# Mutating a minibinder against a Bacillota carboxypeptidase regulatory-like domain-containing protein

The target was a carboxypeptidase regulatory-like domain-containing protein from Bacillota.

Target sequence: MLLDGYVKSKNNTPIAGAKIEIKNNSFATIYCAESNEDGYYQFDIPEGKYPFLTAVKGYAVNYLEYWCQNIPLSENTSLDISFDTLEIYGLHVFSVKGAGNGLMIYFRPMSLVKFQQGNENIAPDDISIHVKVDGEETAIIAKNTVAELAADREMTAYLIQVEGTDAWNKIEIQIVDTDSHYGAAAIFNPCV

Starting binder sequence: GPRTYNVAENVVGTYEDDEGKEHKARAIIAQELDDGEEYALMVFLDDYHFKVVIVTVPNSKIQ

Folding the sequences together gives this model.
Amino acid sequence: MLLDGYVKSKNNTPIAGAKIEIKNNSFATIYCAESNEDGYYQFDIPEGKYPFLTAVKGYAVNYLEYWCQNIPLSENTSLDISFDTLEIYGLHVFSVKGAGNGLMIYFRPMSLVKFQQGNENIAPDDISIHVKVDGEETAIIAKNTVAELAADREMTAYLIQVEGTDAWNKIEIQIVDTDSHYGAAAIFNPCV
Amino acid sequence: GPRTYNVAENVVGTYEDDEGKEHKARAIIAQELDDGEEYALMVFLDDYHFKVVIVTVPNSKIQ
Repeated sequence: MLLDGYVKSKNNTPIAGAKIEIKNNSFATIYCAESNEDGYYQFDIPEGKYPFLTAVKGYAVNYLEYWCQNIPLSENTSLDISFDTLEIYGLHVFSVKGAGNGLMIYFRPMSLVKFQQGNENIAPDDISIHVKVDGEETAIIAKNTVAELAADREMTAYLIQVEGTDAWNKIEIQIVDTDSHYGAAAIFNPCV
Repeated sequence: GPRTYNVAENVVGTYEDDEGKEHKARAIIAQELDDGEEYALMVFLDDYHFKVVIVTVPNSKIQ
């Protein structure tokens, strides 16, 4: 089965020479590809469900990382990748009985600038969060932050709620900080 | 009907693996349900694996 797409930064600029990896549930790389001068990458791999895909280029120097979860490869599939100097890390999506309408989304944003400055908390100071559920822009109905203890450091994480039901197929998230730095991630529904 | 509030507060939990060994896990109270009768916890198994449990005490043991 073909899994392919284009790797781009903010403003649709291709990222050449990005390392794209498909990983198992233990985070071990099982397939690897590299984007070309147009940002194009491809895998020719067996049909299956793949827990993780990551993309990096000059990690912690030029860019941070992109993550995609629960990729269902049952037919030839296109997955476009975008990342820059923010990262959406540890993306979780769930619903709660009795929580009213909506989906809960948890992630920890990371900033290359904050990291290079040596900050203990590497979250951006503020972000705008953009959520698409199955390709449709979806409103955020609640937004909270929590201090996540990571490597004995407190880092800001987000717990948000968006409109939607548990019948979603794909959720895409983009974040932008006040200096227009950018990051993205995606997740497919593991229950389909 | 019952009221639900988003909370986002850290707690400490435990979970058992498939071999019956207990592990400490970071957990977050995601929501308070039914005016404090129950809480929905996210229990983090690692950075990308989690489970959601419903408890009556926010720091209760996670299975």

All structures and effects on binding described here were predicted computationally rather than measured.

## Trial 1: A40S/M42P/D47E/Y48H

A40S/M42P/D47E/Y48H scored far below the starting design and could not be placed reliably. Binder Y48 had filled a largely aromatic pocket formed by target F27, F52, W67, Q69, Y89 and G90, hydrogen bonding to W67 and the G90 backbone. Histidine may have filled it poorly, and proline probably disrupted the strand carrying binder M42, but neither mutation was isolated.

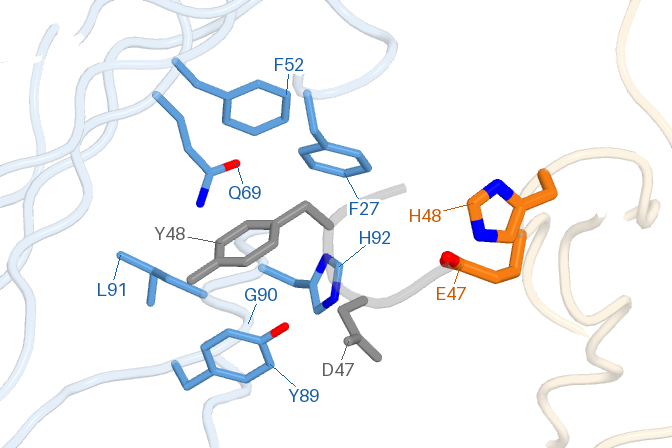
Y48H and D47E overlaid on the earlier pose near target F27, F52 and Y89, with old side chains gray, new ones orange and target residues blue. In every panel, a dashed line is a polar contact in that particular model; some don't hold up in repeat predictions, and the text doesn't count them.

## Trial 2: E19D/H49G/K51D/V53I

Predicted affinity fell sharply with E19D/H49G/K51D/V53I, and the binding mode became uncertain. Of these binder residues, only H49 had made steady contacts, hydrogen bonding to target N25 and resting against F27 and F52. Glycine would forfeit those, although the other mutations could have acted through the fold.

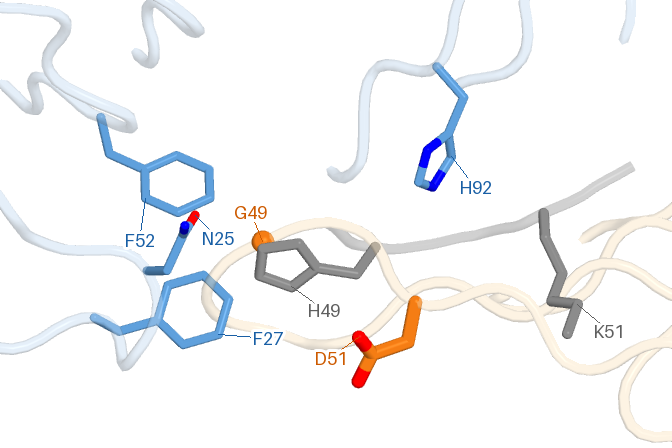
H49G and K51D overlaid on the earlier pose near target N25, F27 and F52.

## Trial 3: V52I

V52I alone was predicted to be strongly deleterious, leaving no trustworthy pose. Binder V52, on the fourth strand, had touched target F94. The extra carbon may have crowded that spot, but the contacts did not explain so large an effect.

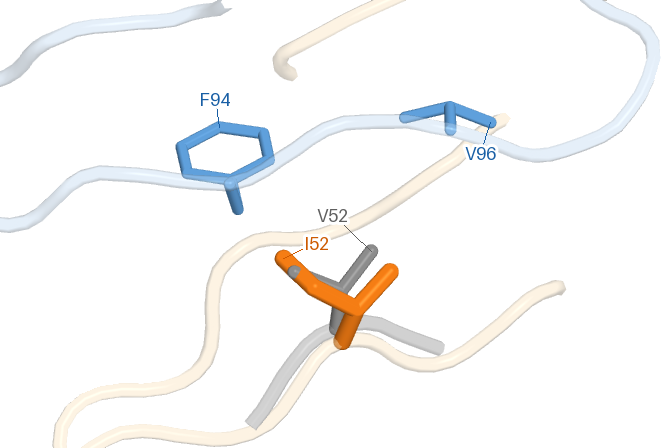
V52I beside target F94 and V96.

## Trial 4: I28R/L33F/F44Y/Y48E

I28R/L33F/F44Y/Y48E badly underperformed in silico and yielded no convincing complex. Binder I28 had lain against target Y106 and V146, while binder Y48 occupied the aromatic pocket. Burying a charge at either site was plausibly costly, though the two other mutations may have contributed.

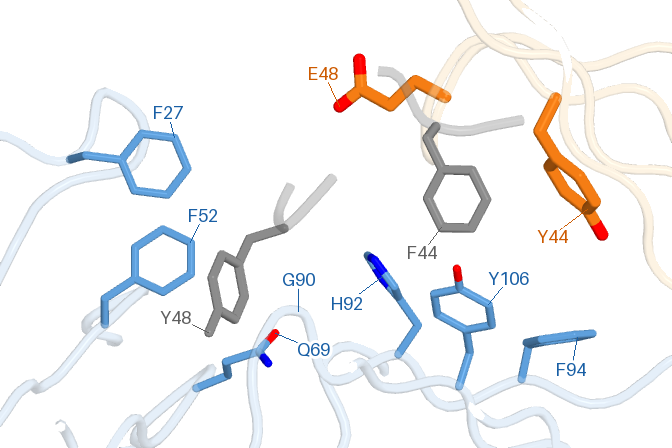
Y48E and F44Y overlaid on the earlier pose near target F27, F52, H92 and Y106.

## Trial 5: A8G/M42R

A8G/M42R scored above the start and became the working design. On the binder's third strand, R42 kept methionine's contacts with target H92, F94 and Y106 and added a hydrogen bond to H92, as suits a long side chain with a polar tip. Binder A8 had touched target L159, whereas G8 only grazed T145 and V146.

The pose also shifted. Binder R26 lost its hydrogen bond to target Y106 and its salt bridge to E148, while binder H49 reached target E148 and binder F50 met target F27. Either mutation could have driven the rearrangement.

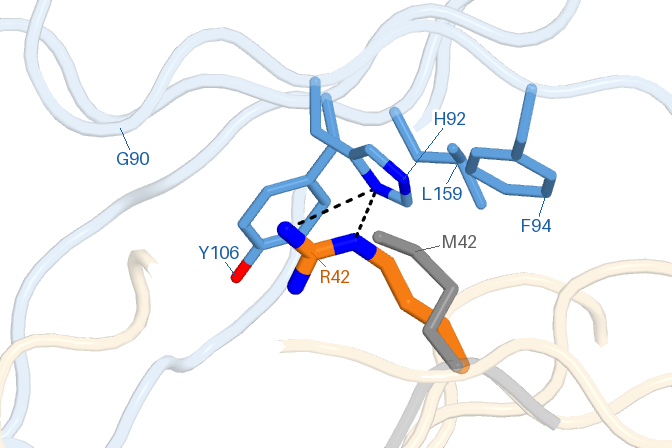
M42R among target H92, F94 and Y106.

## Trial 6: T4S/Q31W

Predicted affinity rose with T4S/Q31W, and both mutations were kept. On the binder's second strand, W31 retained glutamine's contacts with target V96 and A99 and extended to M104 and Q161. Binder position 4 made no steady contact before or after, so burial of the broad indole seemed the likelier cause, though it was not tested alone.

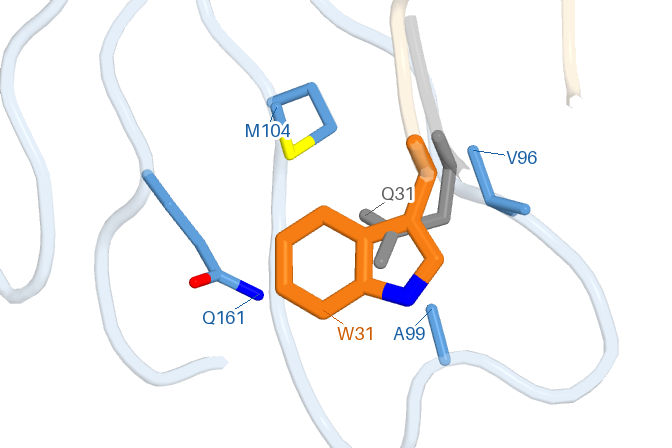
Q31W against target V96, A99, M104 and Q161.

## Trial 7: H49G

H49G outperformed the working design in silico and was carried forward. The binder's histidine had touched and hydrogen bonded to target E148, while glycine merely brushed G90, so the contacts did not explain the gain. Glycine may have relaxed the loop. The same mutation had been part of the loss in trial 2, but with other mutations and before the pose shifted.

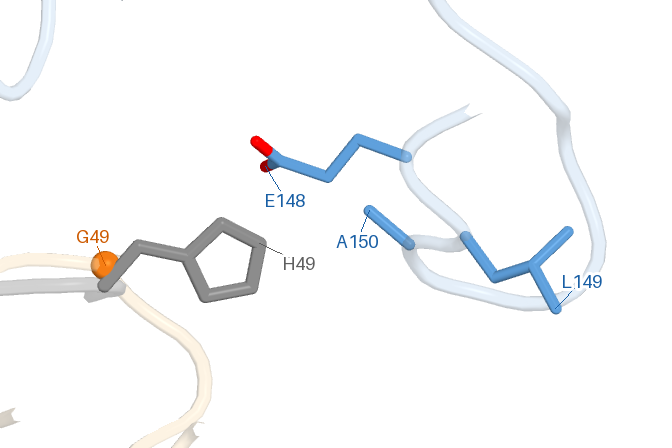
H49G near target E148, L149 and A150.

## Trial 8: I28E/A30I

I28E/A30I scored far below the working design, with no dependable placement. Binder I28 had contacted target Y106 and V146, and binder A30 had faced target F94. A carboxylate on that largely nonpolar surface, too much bulk at position 30, or both could have been responsible.

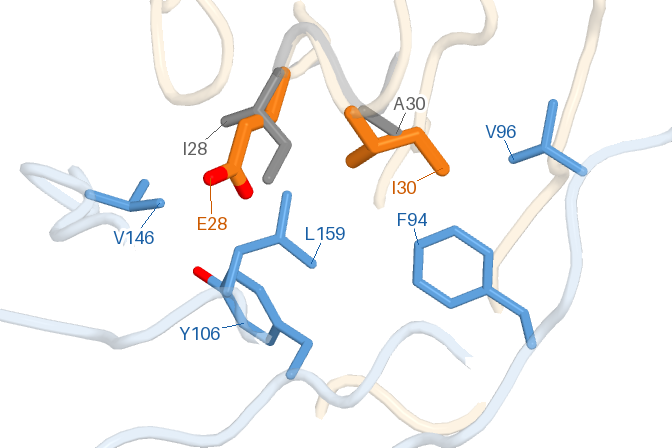
I28E and A30I overlaid on the earlier pose near target F94, Y106 and V146.

## Trial 9: L33Y/R42Q

L33Y/R42Q was predicted to be deleterious. Binder Y33 exchanged leucine's contact with target G98 for one with K97, including a hydrogen bond to its backbone. Binder Q42 still met target F94 and Y106 but no longer reached H92, which binder I54 also left. Reduced coverage of H92 may have outweighed its new hydrogen bond with the binder's G49 backbone.

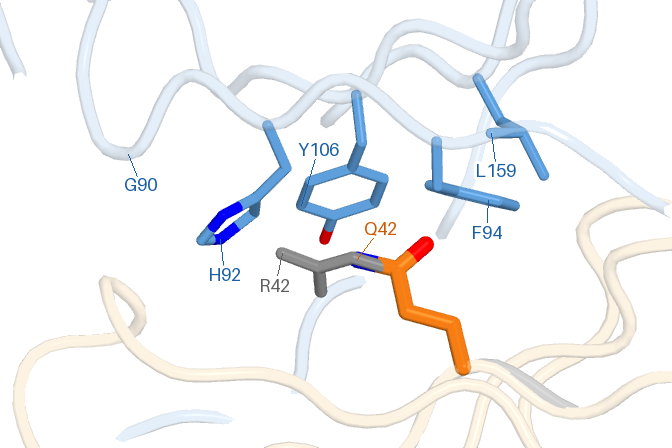
R42Q beside target H92, F94 and Y106.

## Trial 10: G8T/N10I/A30F/V52N

With G8T/N10I/A30F/V52N, predicted affinity fell steeply and the pose was unresolved. Isoleucine could not reproduce the side-chain hydrogen bond from binder N10 to the target A147 backbone. Added bulk at binder positions 8 and 30, or a polar replacement for V52 beside target H92, may also have mattered.

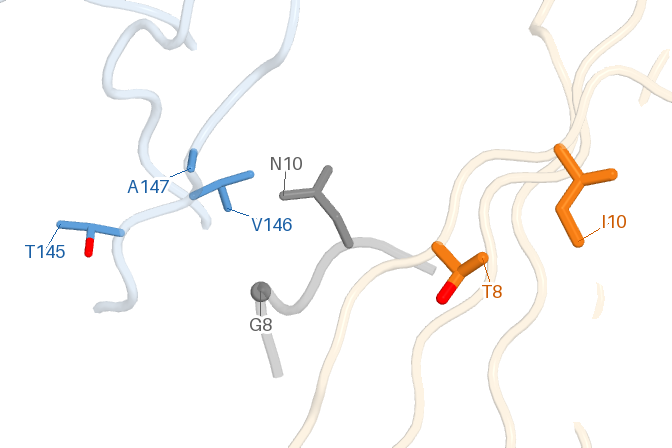
N10I and G8T overlaid on the earlier pose near target T145, V146 and A147.

## Trial 11: A30V/R42H/F50M/I54H

A30V/R42H/F50M/I54H was predicted to be beneficial and became the working design. By then binder F50 occupied the aromatic pocket originally held by Y48. The flexible M50 kept those contacts except target Q69, and its backbone hydrogen bonded to H92. Binder V30 stayed on target F94 and reached L159, binder H42 lay against target H92 and Y106, and binder H54 retained target F94.

Nearby, binder D47 gained a backbone-to-backbone hydrogen bond with target A151, and the binder's Y48 backbone switched its bond from target Y89 to R108. A better seated loop was a plausible explanation, but no single mutation could be credited.

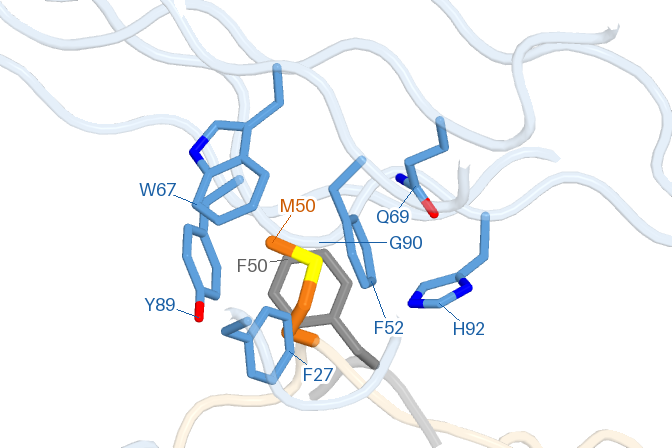
F50M among target F27, F52, W67, Y89 and H92.

## Trial 12: G8L/V30T/M50L/K51A

G8L/V30T/M50L/K51A underperformed severely in silico, and no reliable complex emerged. Binder K51 had touched target F27 and hydrogen bonded to the N25 backbone, a reach that alanine lacks. Branched leucine may also have fitted poorly in the pocket or at binder position 8, while T30 would bring a hydroxyl toward target F94 and L159.

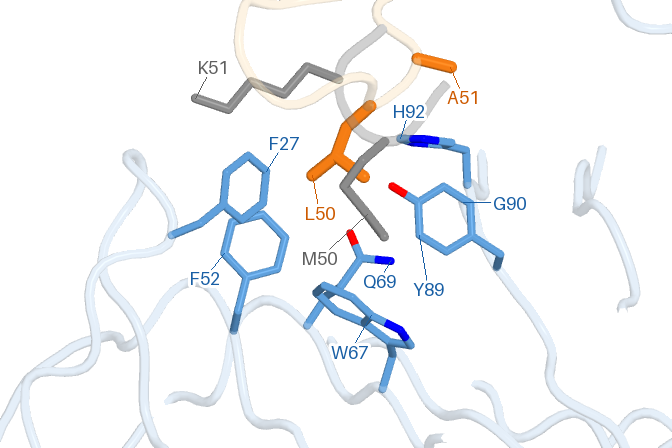
M50L and K51A overlaid on the earlier pose near target F27, F52 and W67.

## Trial 13: I29V/A40V

I29V/A40V scored below the working design. Binder position 29 lost its glancing contact with target L159. Binder V40 touched target V96 as alanine had, but binder L33 lost its own contact there, suggesting that the larger side chain displaced a neighbour.

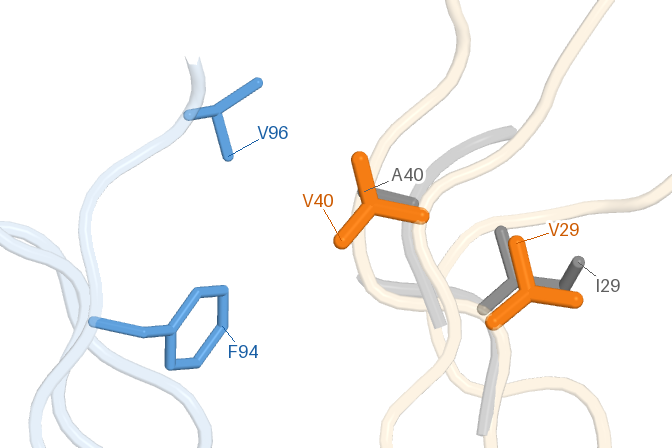
A40V and I29V near target F94 and V96.

## Trial 14: F44K/M50E

Predicted affinity fell with F44K/M50E. Binder K44 stayed beside target E148, adding a salt bridge to it and a hydrogen bond to the L149 backbone. Binder E50 hydrogen bonded to target Y89 but lost methionine's contacts with F52, W67, G90 and H92. The new polar interactions apparently did not repay the partly emptied pocket.

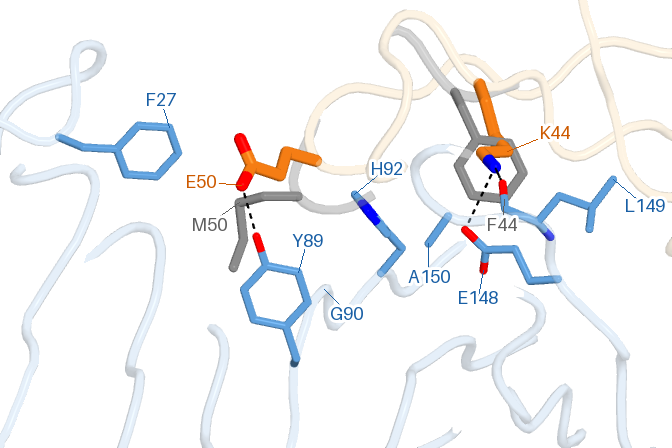
M50E and F44K with target F27, Y89, E148 and L149.

## Trial 15: N10Y

N10Y underperformed the working design in silico. On the binder's first strand, it traded a hydrogen bond to the target A147 backbone for contact with L149. Made alone, it suggested that the small polar anchor was worth more there than an aromatic surface.

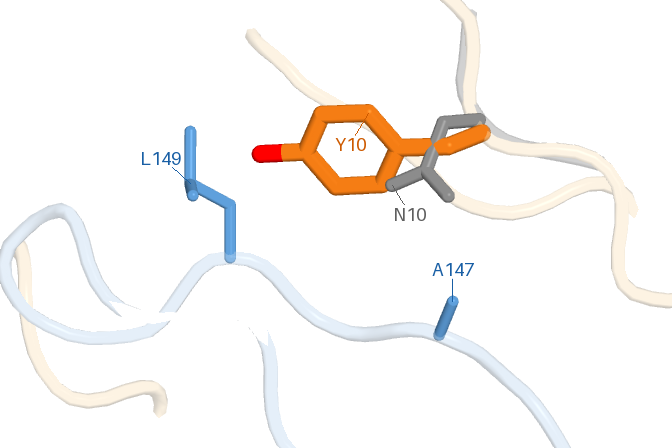
N10Y beside target A147 and L149.

## Trial 16: V7T

V7T was predicted to be neutral and was not retained. Both side chains only skimmed target N144 and L159, consistent with a peripheral loop position tolerating a similar shape. New contacts from binder V30 and F44 to target M104 and Y106, respectively, brought no evident benefit.

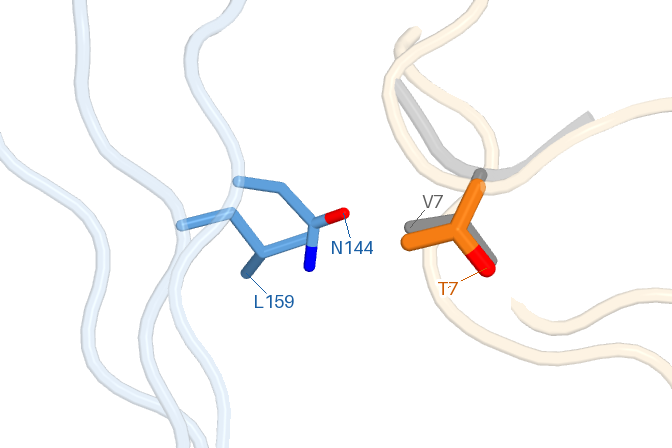
V7T near target N144 and L159.

## Trial 17: F44Y/G49Q/K51S/H54F

F44Y/G49Q/K51S/H54F scored far below the working design. Binder Y44 stayed against target E148, binder Q49 hydrogen bonded to the target L149 backbone, and binder F54 added contact with target H92. However, binder S51 lost lysine's hold on target N25 and F27, and binder H42 and Y48 no longer rested against target H92 and Y89, respectively. Losing both the glycine and the lysine may have unsettled the loop.

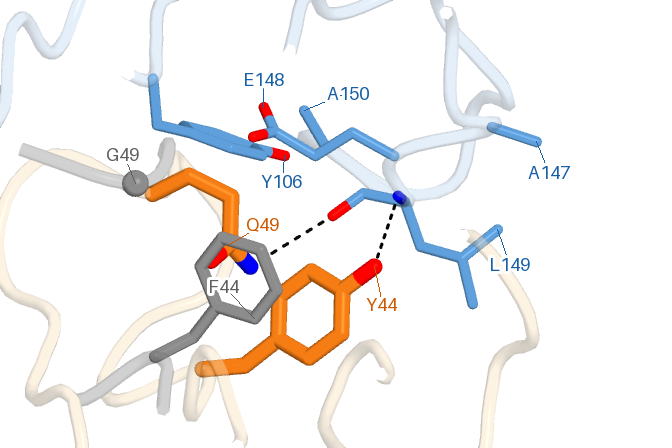
G49Q and F44Y near target Y106, E148 and L149.

## The final design: T4S/A8G/A30V/Q31W/M42H/H49G/F50M/I54H

The best design was that of trial 11, which built on trials 5, 6 and 7. It scored far above the start, and its interface was predicted with confidence.

Final binder sequence: GPRSYNVGENVVGTYEDDEGKEHKARAIIVWELDDGEEYALHVFLDDYGMKVVHVTVPNSKIQ

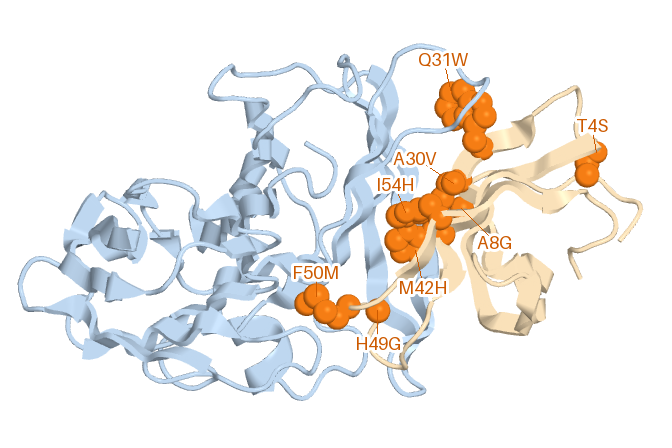
The final complex, with the target pale blue, the binder pale orange and side chains that differ from the start as orange spheres.

## What this target wanted from a binder

The predictions favored a hydrophobic side chain in the target pocket around F27, F52, W67 and Y89, finally supplied by binder M50, with glycine at 49 and lysine at 51 on either side. Across the target's sheet, they favored binder W31 over target V96 and M104, modest nonpolar residues at binder positions 28, 30 and 33, and alanine at 40. They also favored a side chain at binder position 42 that reached target H92, as arginine and histidine did, and a hydrogen bond from binder N10 to the target A147 backbone.

Variants with acidic residues in the pocket, charge at binder position 28, proline at 42 or added bulk at 8 and 40 fared worse in the predictions, although each carried other mutations too. Extra hydrogen bonds or a salt bridge were not enough when existing contacts were lost, and the preferences appeared to depend on the pose.